Target, a lipocalin-like domain-containing protein from Sphingobacterium: MTSLKNEIVGSWKLLSYIEIPVGGDDYQFPLGQKPKGILILSPDGFMSVQIAVNTSSRYENEDRFSVSDSDLAARAKQYIAFSGTYTIDSEYSRVTYNIITSLHPNWEGEKQVRKMDFEKDIMYQKSVDPVLSGGQFVHVYMTWQRVHKTEEIEAESEEFSRGFGFL

Starting minibinder: MIDKITREDFDELFDRFIWQFQSFKAKFRRNDTSLEELKKLMERFEKKAKKNGVSAEDFDKFKRIMKSMLREYEEDKQ

Predicted complex (target, then binder):
């Protein structure tokens, strides 16, 4: 059997991010319907992830220390970013992220456990434990697509920057 | 003959449906699939749910989500 670690290692671009309230029967797009993100899982056990609302808006001020508080707060709600180490539980098809650095400081020193499955170049992930989001407990569902070459990511970013939109 | 499934079995079917639908939606936005293929996915899931003895109440949960997602697909095809 191919090791789960060998399957998970690599670079992944986000395809979708949704939340479903525990016991609920509808889904939510807290990061919009077309979020962007990159997840990197290194062979030596480190991970880094950034997920963001996909927006063409820019700050009016180039100096990051001179951006208004309201703009900073709005963007922080649109962004997930953390890095740390990861471990694999092959018996239950789970990955545990041990978070060292996070945009949301309450996650630092915490663990996030994800159930996963694979279909060709797609990785599926779901939160194992409910997550508090928007005043309610939810499960987070994500899909990721493996990226084999940097040109694949750069071309999509270039198309977005030119206003082609997400396809 | 399986008349009922466990709550854990139902949760696994639900998770797989959600994951497959998310992947399909992303492919649709990239023009890698079609609305006809989405309808085939939903039909296949419905058959799998019936084969595994999903209760009418639990199946209604799937149906509501499927209807919501299908409506969203049709709005996005612009």
């Amino acid at each position: 059997m191919t090791s789960l670690k060998n399957e998970i290692v690599g670079s992944w671009k986000l395809l979708s991010y949704i939340e479903i309230p525990v016991g609920g029967d509808d889904y939510q797009f807290p990061l919009g319907q077309k979020p962007k993100g990159i997840l990197i899982l290194s062979p030596d056990g480190f991970m880094s992830v950034q997920i963001a609302v996909n927006t063409s808006s820019r700050y009016e001020n180039e100096d990051r220390f001179s951006v208004s508080d309201s703009d900073l707060a709005a963007r922080a709600k649109q962004y997930i970013a953390f890095s740390g180490t990861y471990t694999i539980d092959s018996e239950y098809s789970r990955v545990t992220y041990n978070i060292i650095t996070s945009l949301h400081p309450n996650w630092e020193g915490e663990k996030q456990v994800r159930k996963m499955d694979f279909e060709k170049d797609i990785m599926y992930q779901k939160s194992v434990d409910p997550v508090l989001s928007g005043g309610q407990f939810v499960h987070v569902y994500m899909t990721w697509q493996r990226v084999h070459k940097t040109e694949e990511i750069e071309a999509e970013s270039e198309e977005f920057s030119r206003g082609f939109g997400f396809l | 003959m399986i008349d009922k499934i466990t709550r854990e079995d139902f949760d696994e079917l639900f998770d797989r449906f959600i994951w497959q639908f998310q992947s399909f939606k992303a492919k649709f936005r990239r023009n890698d699939t079609s609305l006809e293929e989405l309808k085939k996915l939903m039909e296949r899931f419905e058959k799998k749910a019936k084969k595994n003895g999903v209760s009418a109440e639990d199946f209604d949960k799937f149906k509501r989500i499927m209807k919501s997602m299908l409506r969203e697909y049709e709005e996005d095809k612009q």

All structures and binding effects described here were inferred by computation, and none was measured.

## Variant 1: K61R

K61R, in binder helix 3, was predicted to be neutral, so the starting design remained the baseline. Arginine kept the positive charge and offered more hydrogen-bond donors than lysine. However, neither the starting design nor this variant could be placed reliably on the target, which left no contacts to compare.

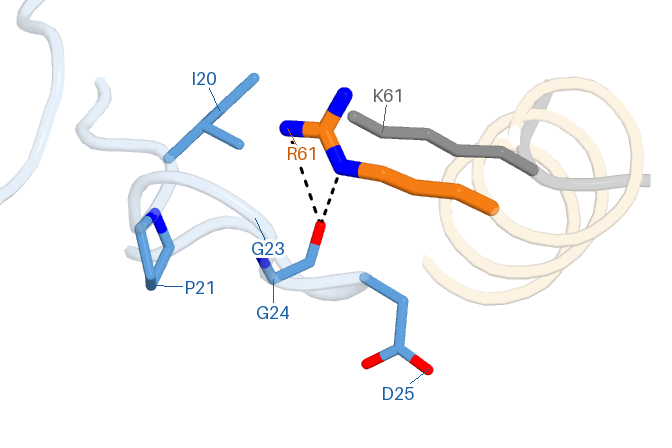
Binder mutation K61R, with the old side chain in gray, the new one in orange, and target I20, P21, G23, G24 and D25 in blue. Only one of the repeated predictions is pictured each time, with dashes for its possible hydrogen bonds; a bond that most other predictions lack is treated as absent in the text.

## Variant 2: R16D+I18T+W19V+E72Q

R16D+I18T+W19V+E72Q ranked worse than the baseline. In binder helix 1 it reversed a charge, made a hydrophobic position polar and removed a large aromatic ring, while in helix 3 it replaced an acid with an amide. The binding mode remained uncertain, and no single mutation could be blamed.

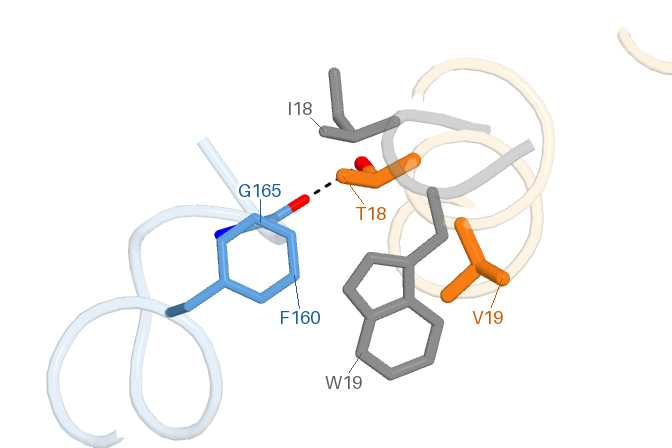
Binder mutations W19V and I18T with target F160 and G165, the old binder superimposed on the new pose.

## Variant 3: S68K

S68K left computed binding about the same and was not kept. The original serine in binder helix 3 had no dependable position against the target. The longer, positively charged lysine formed a salt bridge with target D26, hydrogen-bonded to the backbone of target Y27 and lay against both residues. These contacts were chemically well matched and did not explain the lack of a gain.

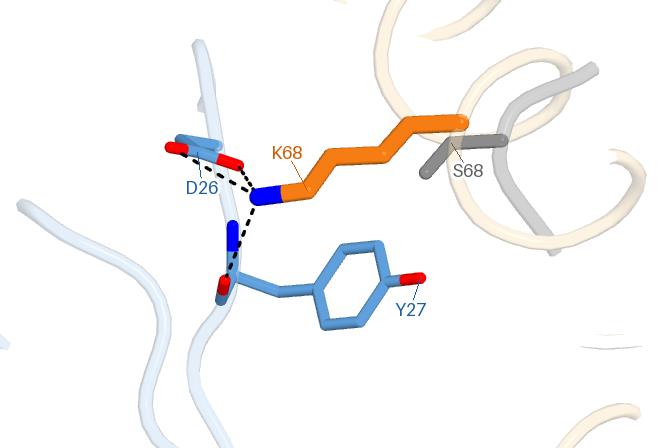
Binder mutation S68K with target D26 and Y27.

## Variant 4: I18L+R29M+S68F+E72L

Predicted affinity decreased with I18L+R29M+S68F+E72L. The first mutation only reshaped an aliphatic side chain, while the others replaced charged or polar residues in binder helices 1 and 3 with hydrophobic ones. The added nonpolar surface did not produce a well-defined complex, and the cause of the decline stayed unresolved.

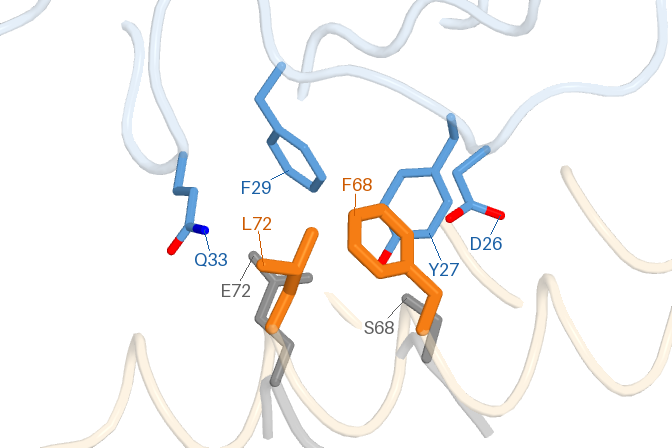
Binder mutations E72L and S68F with target D26, Y27, F29 and Q33.

## Variant 5: R29H

R29H ranked about level with the baseline and was not carried forward. Near the end of binder helix 1, a long cationic side chain gave way to a compact, mostly neutral ring. The binder's placement was uncertain with either residue.

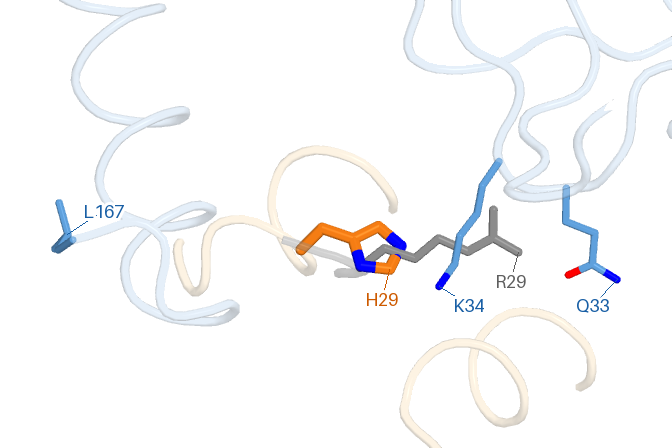
Binder mutation R29H with target Q33, K34 and L167.

## Variant 6: W19M+Q22K+S23L+R29L

W19M+Q22K+S23L+R29L was predicted to be deleterious. All the changes lay in binder helix 1, where flexible methionine replaced the flat tryptophan ring, position 22 gained a positive charge, and positions 23 and 29 became hydrophobic. No trustworthy contacts were available to separate these effects.

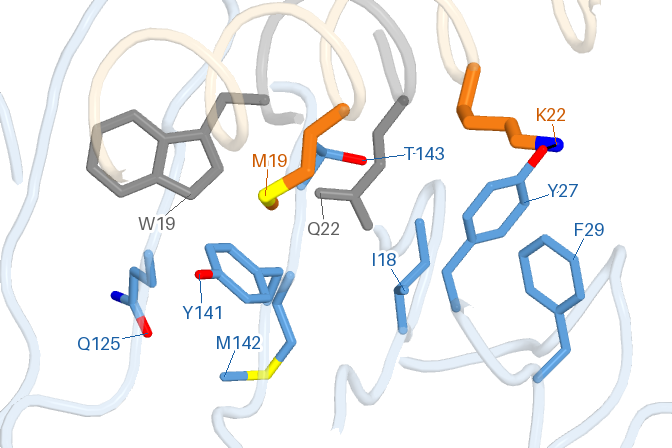
Binder mutations W19M and Q22K with target I18, Y27, F29, Q125, Y141, M142 and T143.

## Variant 7: K25A+R29Q+R64Q+S68H

Computed binding went down with K25A+R29Q+R64Q+S68H. The set removed three positive charges across binder helices 1 and 3 and put a histidine at position 68. Weaker attraction to acidic parts of the target was one possible cause, but the modelled complex was too uncertain to check this.

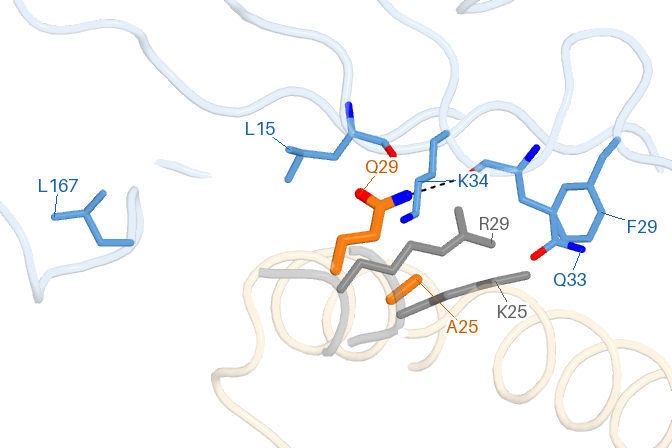
Binder mutations R29Q and K25A with target L15, F29, Q33, K34 and L167.

## Variant 8: S68Y

On its own, S68Y ranked worse than the baseline. Lysine at this helix 3 position had made defined contacts, whereas tyrosine left the binder without a clear placement. Phenylalanine and histidine at the same site had also appeared in poorer variants, though alongside other mutations. Together these results suggested that rings suited binder position 68 poorly.

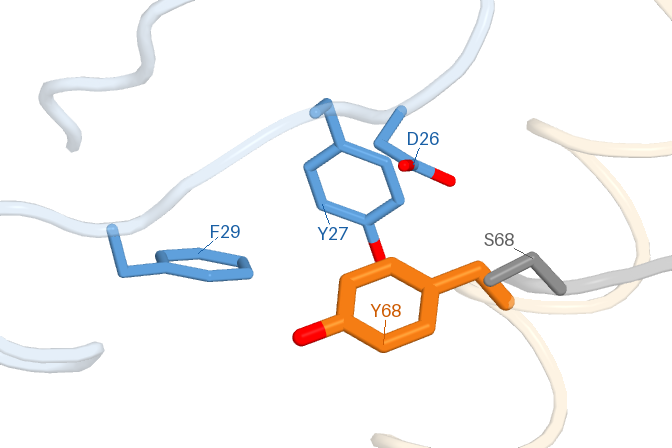
Binder mutation S68Y with target D26, Y27 and F29.

## Variant 9: W19V

Predicted affinity decreased with W19V alone. Valine offers much less packing surface than tryptophan and is less favorable in a helix, although no reliable contacts showed what had been lost. Variants 2 and 6 had also replaced this helix 1 residue and ranked worse, consistent with a need for the large ring at binder position 19.

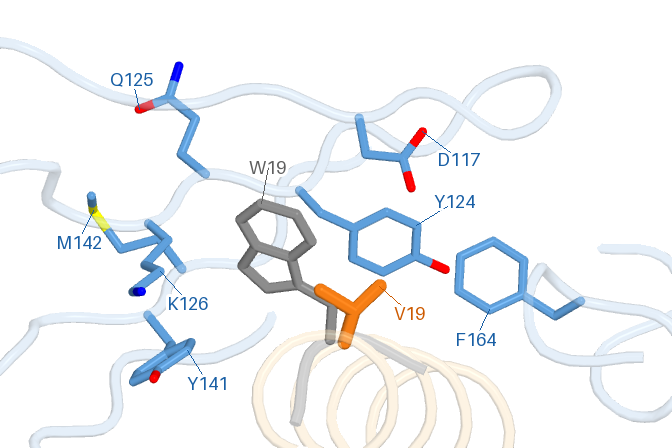
Binder mutation W19V with target residues including Y124, Q125, K126 and Y141.

## Variant 10: R29F

R29F was predicted to be neutral, and the binding mode stayed undefined. Both histidine and phenylalanine had now replaced binder R29 with little effect, which implied that the starting design did not depend on this helix 1 charge.

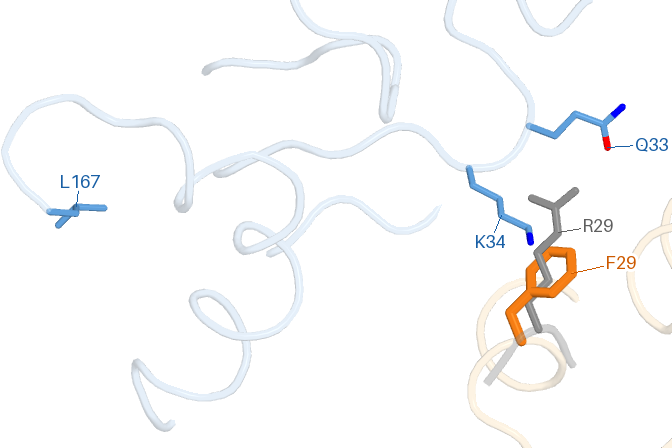
Binder mutation R29F with target Q33, K34 and L167.

## Variant 11: E12Q+D15E+A26Q+S68A

E12Q+D15E+A26Q+S68A ranked worse, leaving the starting design as the baseline. In binder helix 1, one acid was neutralized, another was lengthened and an alanine became a larger polar residue, while helix 3 lost a hydroxyl. Without a credible arrangement of the two proteins, the decline could not be traced to any of these.

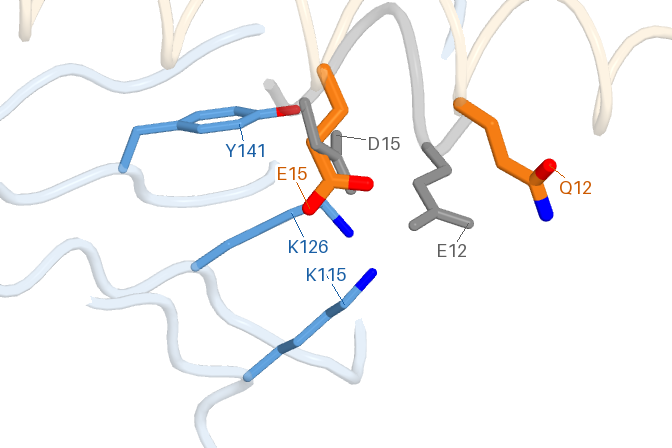
Binder mutations D15E and E12Q with target K115, K126 and Y141.

## Variant 12: S23M+K25V+R29H+E72Q

With S23M+K25V+R29H+E72Q the modelled interface improved greatly, and this variant became the baseline. The previously uncertain complex now had defined contacts at every mutated position.

In helix 1, binder M23 nestled against target L15, I122, Y124 and T143, a largely nonpolar patch of strand residues suited to a flexible hydrophobic side chain. Binder V25, replacing a charged lysine, rested on the ring of target F29. The other mutations supplied polar contacts to the target's loops. Binder H29 hydrogen-bonded to target Q33 and lay against target Q33 and K34, while binder Q72 in helix 3 hydrogen-bonded to target Y27.

Hydrophobic packing flanked by hydrogen bonds plausibly settled the binder's orientation, but the credit belonged to the whole set. R29H alone had been neutral, and E72Q had appeared in a poorer combination, as had the hydrophobic substitutions S23L and K25A.

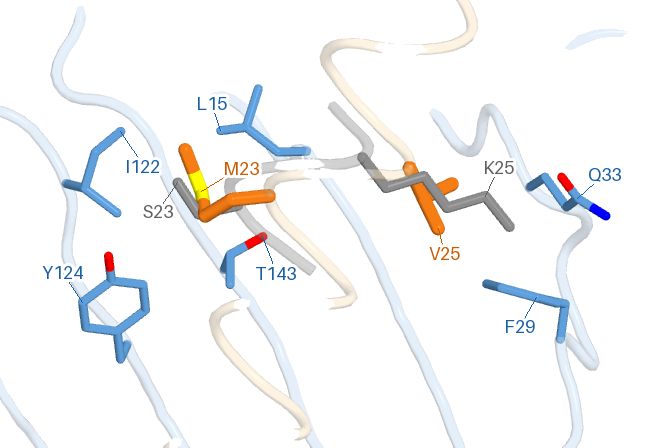
Binder mutations S23M and K25V with target L15, F29, Q33, I122, Y124 and T143.

## Variant 13: S68K

Added to the new baseline, S68K increased predicted affinity and was carried forward. Binder S68 in helix 3 had only grazed target D26 and Y27. Lysine reached far enough to form a salt bridge with target D26, donate a hydrogen bond to the backbone of target Y27 and pack against that residue. Elsewhere, binder F14 gained contact with target G24, and binder R30 no longer sat near the like charge of target K13.

The lysine had made much the same contacts in variant 3 without a gain. Its value therefore seemed to depend on the rest of the interface, perhaps because a peripheral salt bridge helps only once the binder is well anchored.

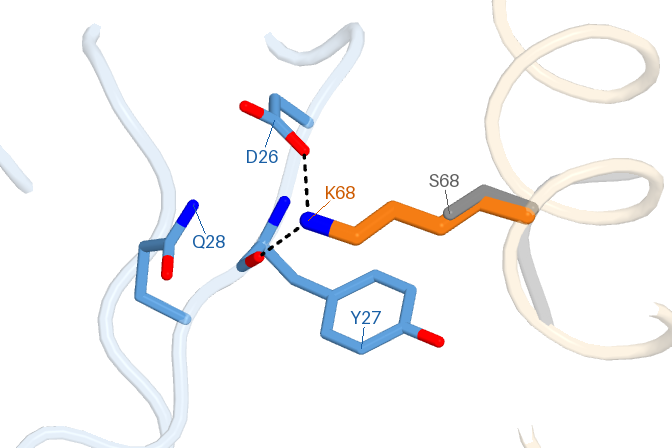
Binder mutation S68K with target D26, Y27 and Q28.

## Variant 14: R16Y+V25L+K61M+Q72H

The modelled interface deteriorated sharply with R16Y+V25L+K61M+Q72H, and the set was discarded. In the baseline's helix 1, binder R16 had formed a salt bridge with target D117, and binder V25 had touched target F29. In helix 3, binder K61 had lain along target G23 and D25 and hydrogen-bonded to the G23 backbone, while binder Q72 had hydrogen-bonded to target Y27.

The variant removed both positive charges and reshaped the other two side chains, after which the binder could no longer be placed with confidence. Any of these disruptions could have contributed.

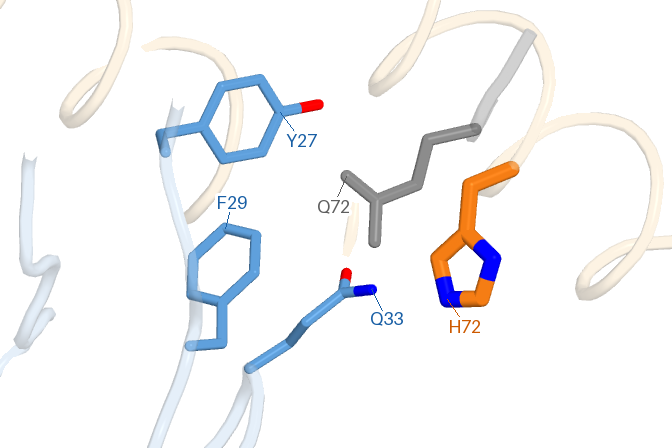
Binder mutation Q72H with target Y27, F29 and Q33, the variant superimposed on the earlier design's pose.

## Variant 15: R16Y

R16Y alone ranked far worse than the baseline and was also dropped. Uncharged tyrosine could not replace the salt bridge from binder helix 1 to target D117, and it found no lasting partner. The effects spread, as binder F14 lost contact with target G24 and binder F21 came away from target I18 and Y27.

New contacts did not compensate. They included a hydrogen bond from binder Q20 to target E119, a backbone hydrogen bond between binder K68 and target Y27, and packing of binder M69 against target I18. The arginine's salt bridge probably helped hold helix 1 in register, an inference also compatible with the poorer ranking of variant 2, which carried R16D. R16Y could have accounted for much of the loss in variant 14, though this did not show the other mutations there to be harmless.

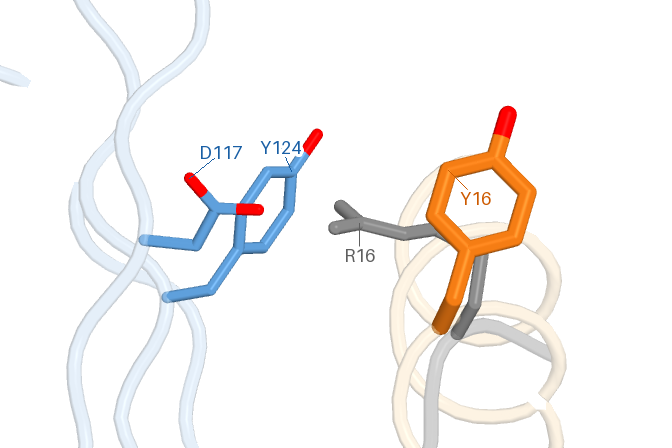
Binder mutation R16Y with target D117 and Y124.

## Variant 16: M66K

Computed binding was essentially unchanged by M66K, which was not adopted. Neither methionine nor lysine at this helix 3 position engaged the target consistently. Binder M69 gained a backbone hydrogen bond with target Y27, while binder F14 lost its contact with target G24. These shifts were presumably minor or offset each other.

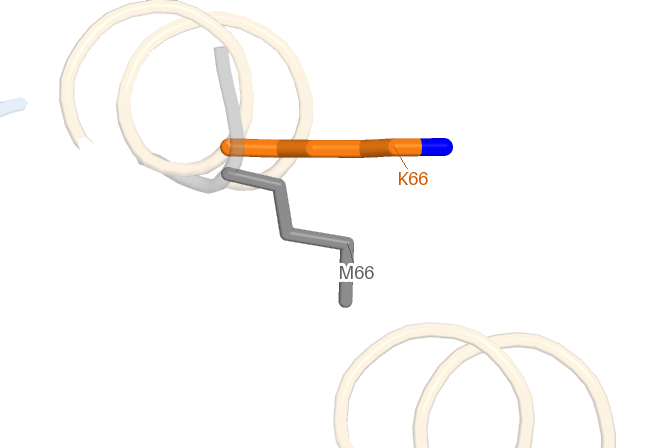
Binder mutation M66K, with no target residue near enough to be drawn.

## The final design and what the target wants

The best design overall was variant 13, which carried S23M+K25V+R29H+S68K+E72Q. It ranked far better than the start, and its interface was predicted with confidence.

Final sequence: MIDKITREDFDELFDRFIWQFQMFVAKFHRNDTSLEELKKLMERFEKKAKKNGVSAEDFDKFKRIMKKMLRQYEEDKQ

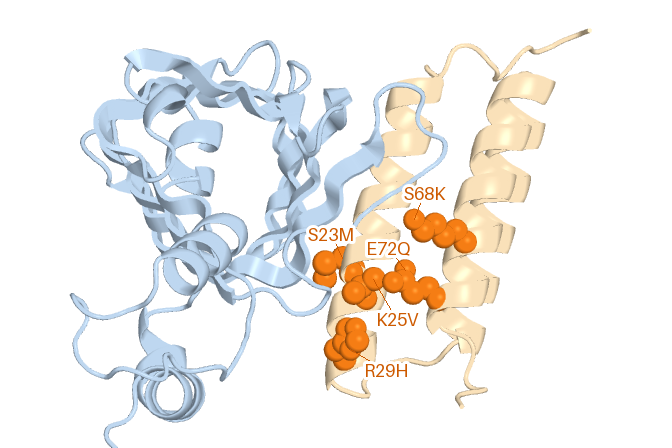
The whole final complex, with the target in pale blue, the binder in pale orange and the side chains that differ from the start as orange spheres.

The predictions favored a largely hydrophobic face on binder helix 1, laid across the target's strands. Binder W19, whose replacement always came with a worse ranking, packed against target K115, Y124, Q125, K126 and Y141 and hydrogen-bonded to the Q125 backbone. Binder M23 covered the patch around target L15 and I122, binder F14 and I18 met target I20, and binder F21 and V25 reached target F29 in a loop.

Around that face, the modelled interface used complementary charges and hydrogen bonds. The best-supported charge was binder R16, opposite target D117. Binder E12 paired with target K115, binder D15 with target K115 and K126, and binder Q20, Q22 and H29 hydrogen-bonded to target Y124, S16 and Q33, respectively. Those other pairings were not tested individually in the final design.

Along the target loop from G23 to Y27, the predictions favored long, positive side chains on helix 3. Binder K68 opposite target D26 had direct support from a single mutation, and binder K61 and R64 lay against target D25. Binder I65, M69 and Q72 added packing and hydrogen bonding at target Y27.

Overall, the predictions favored keeping tryptophan at binder position 19, arginine at 16 and lysine at 68, with M23, V25, H29 and Q72 retained as a group. They argued against shrinking position 19, giving up the positive charge at 16 or, on evidence from the starting design, placing an aromatic ring at 68.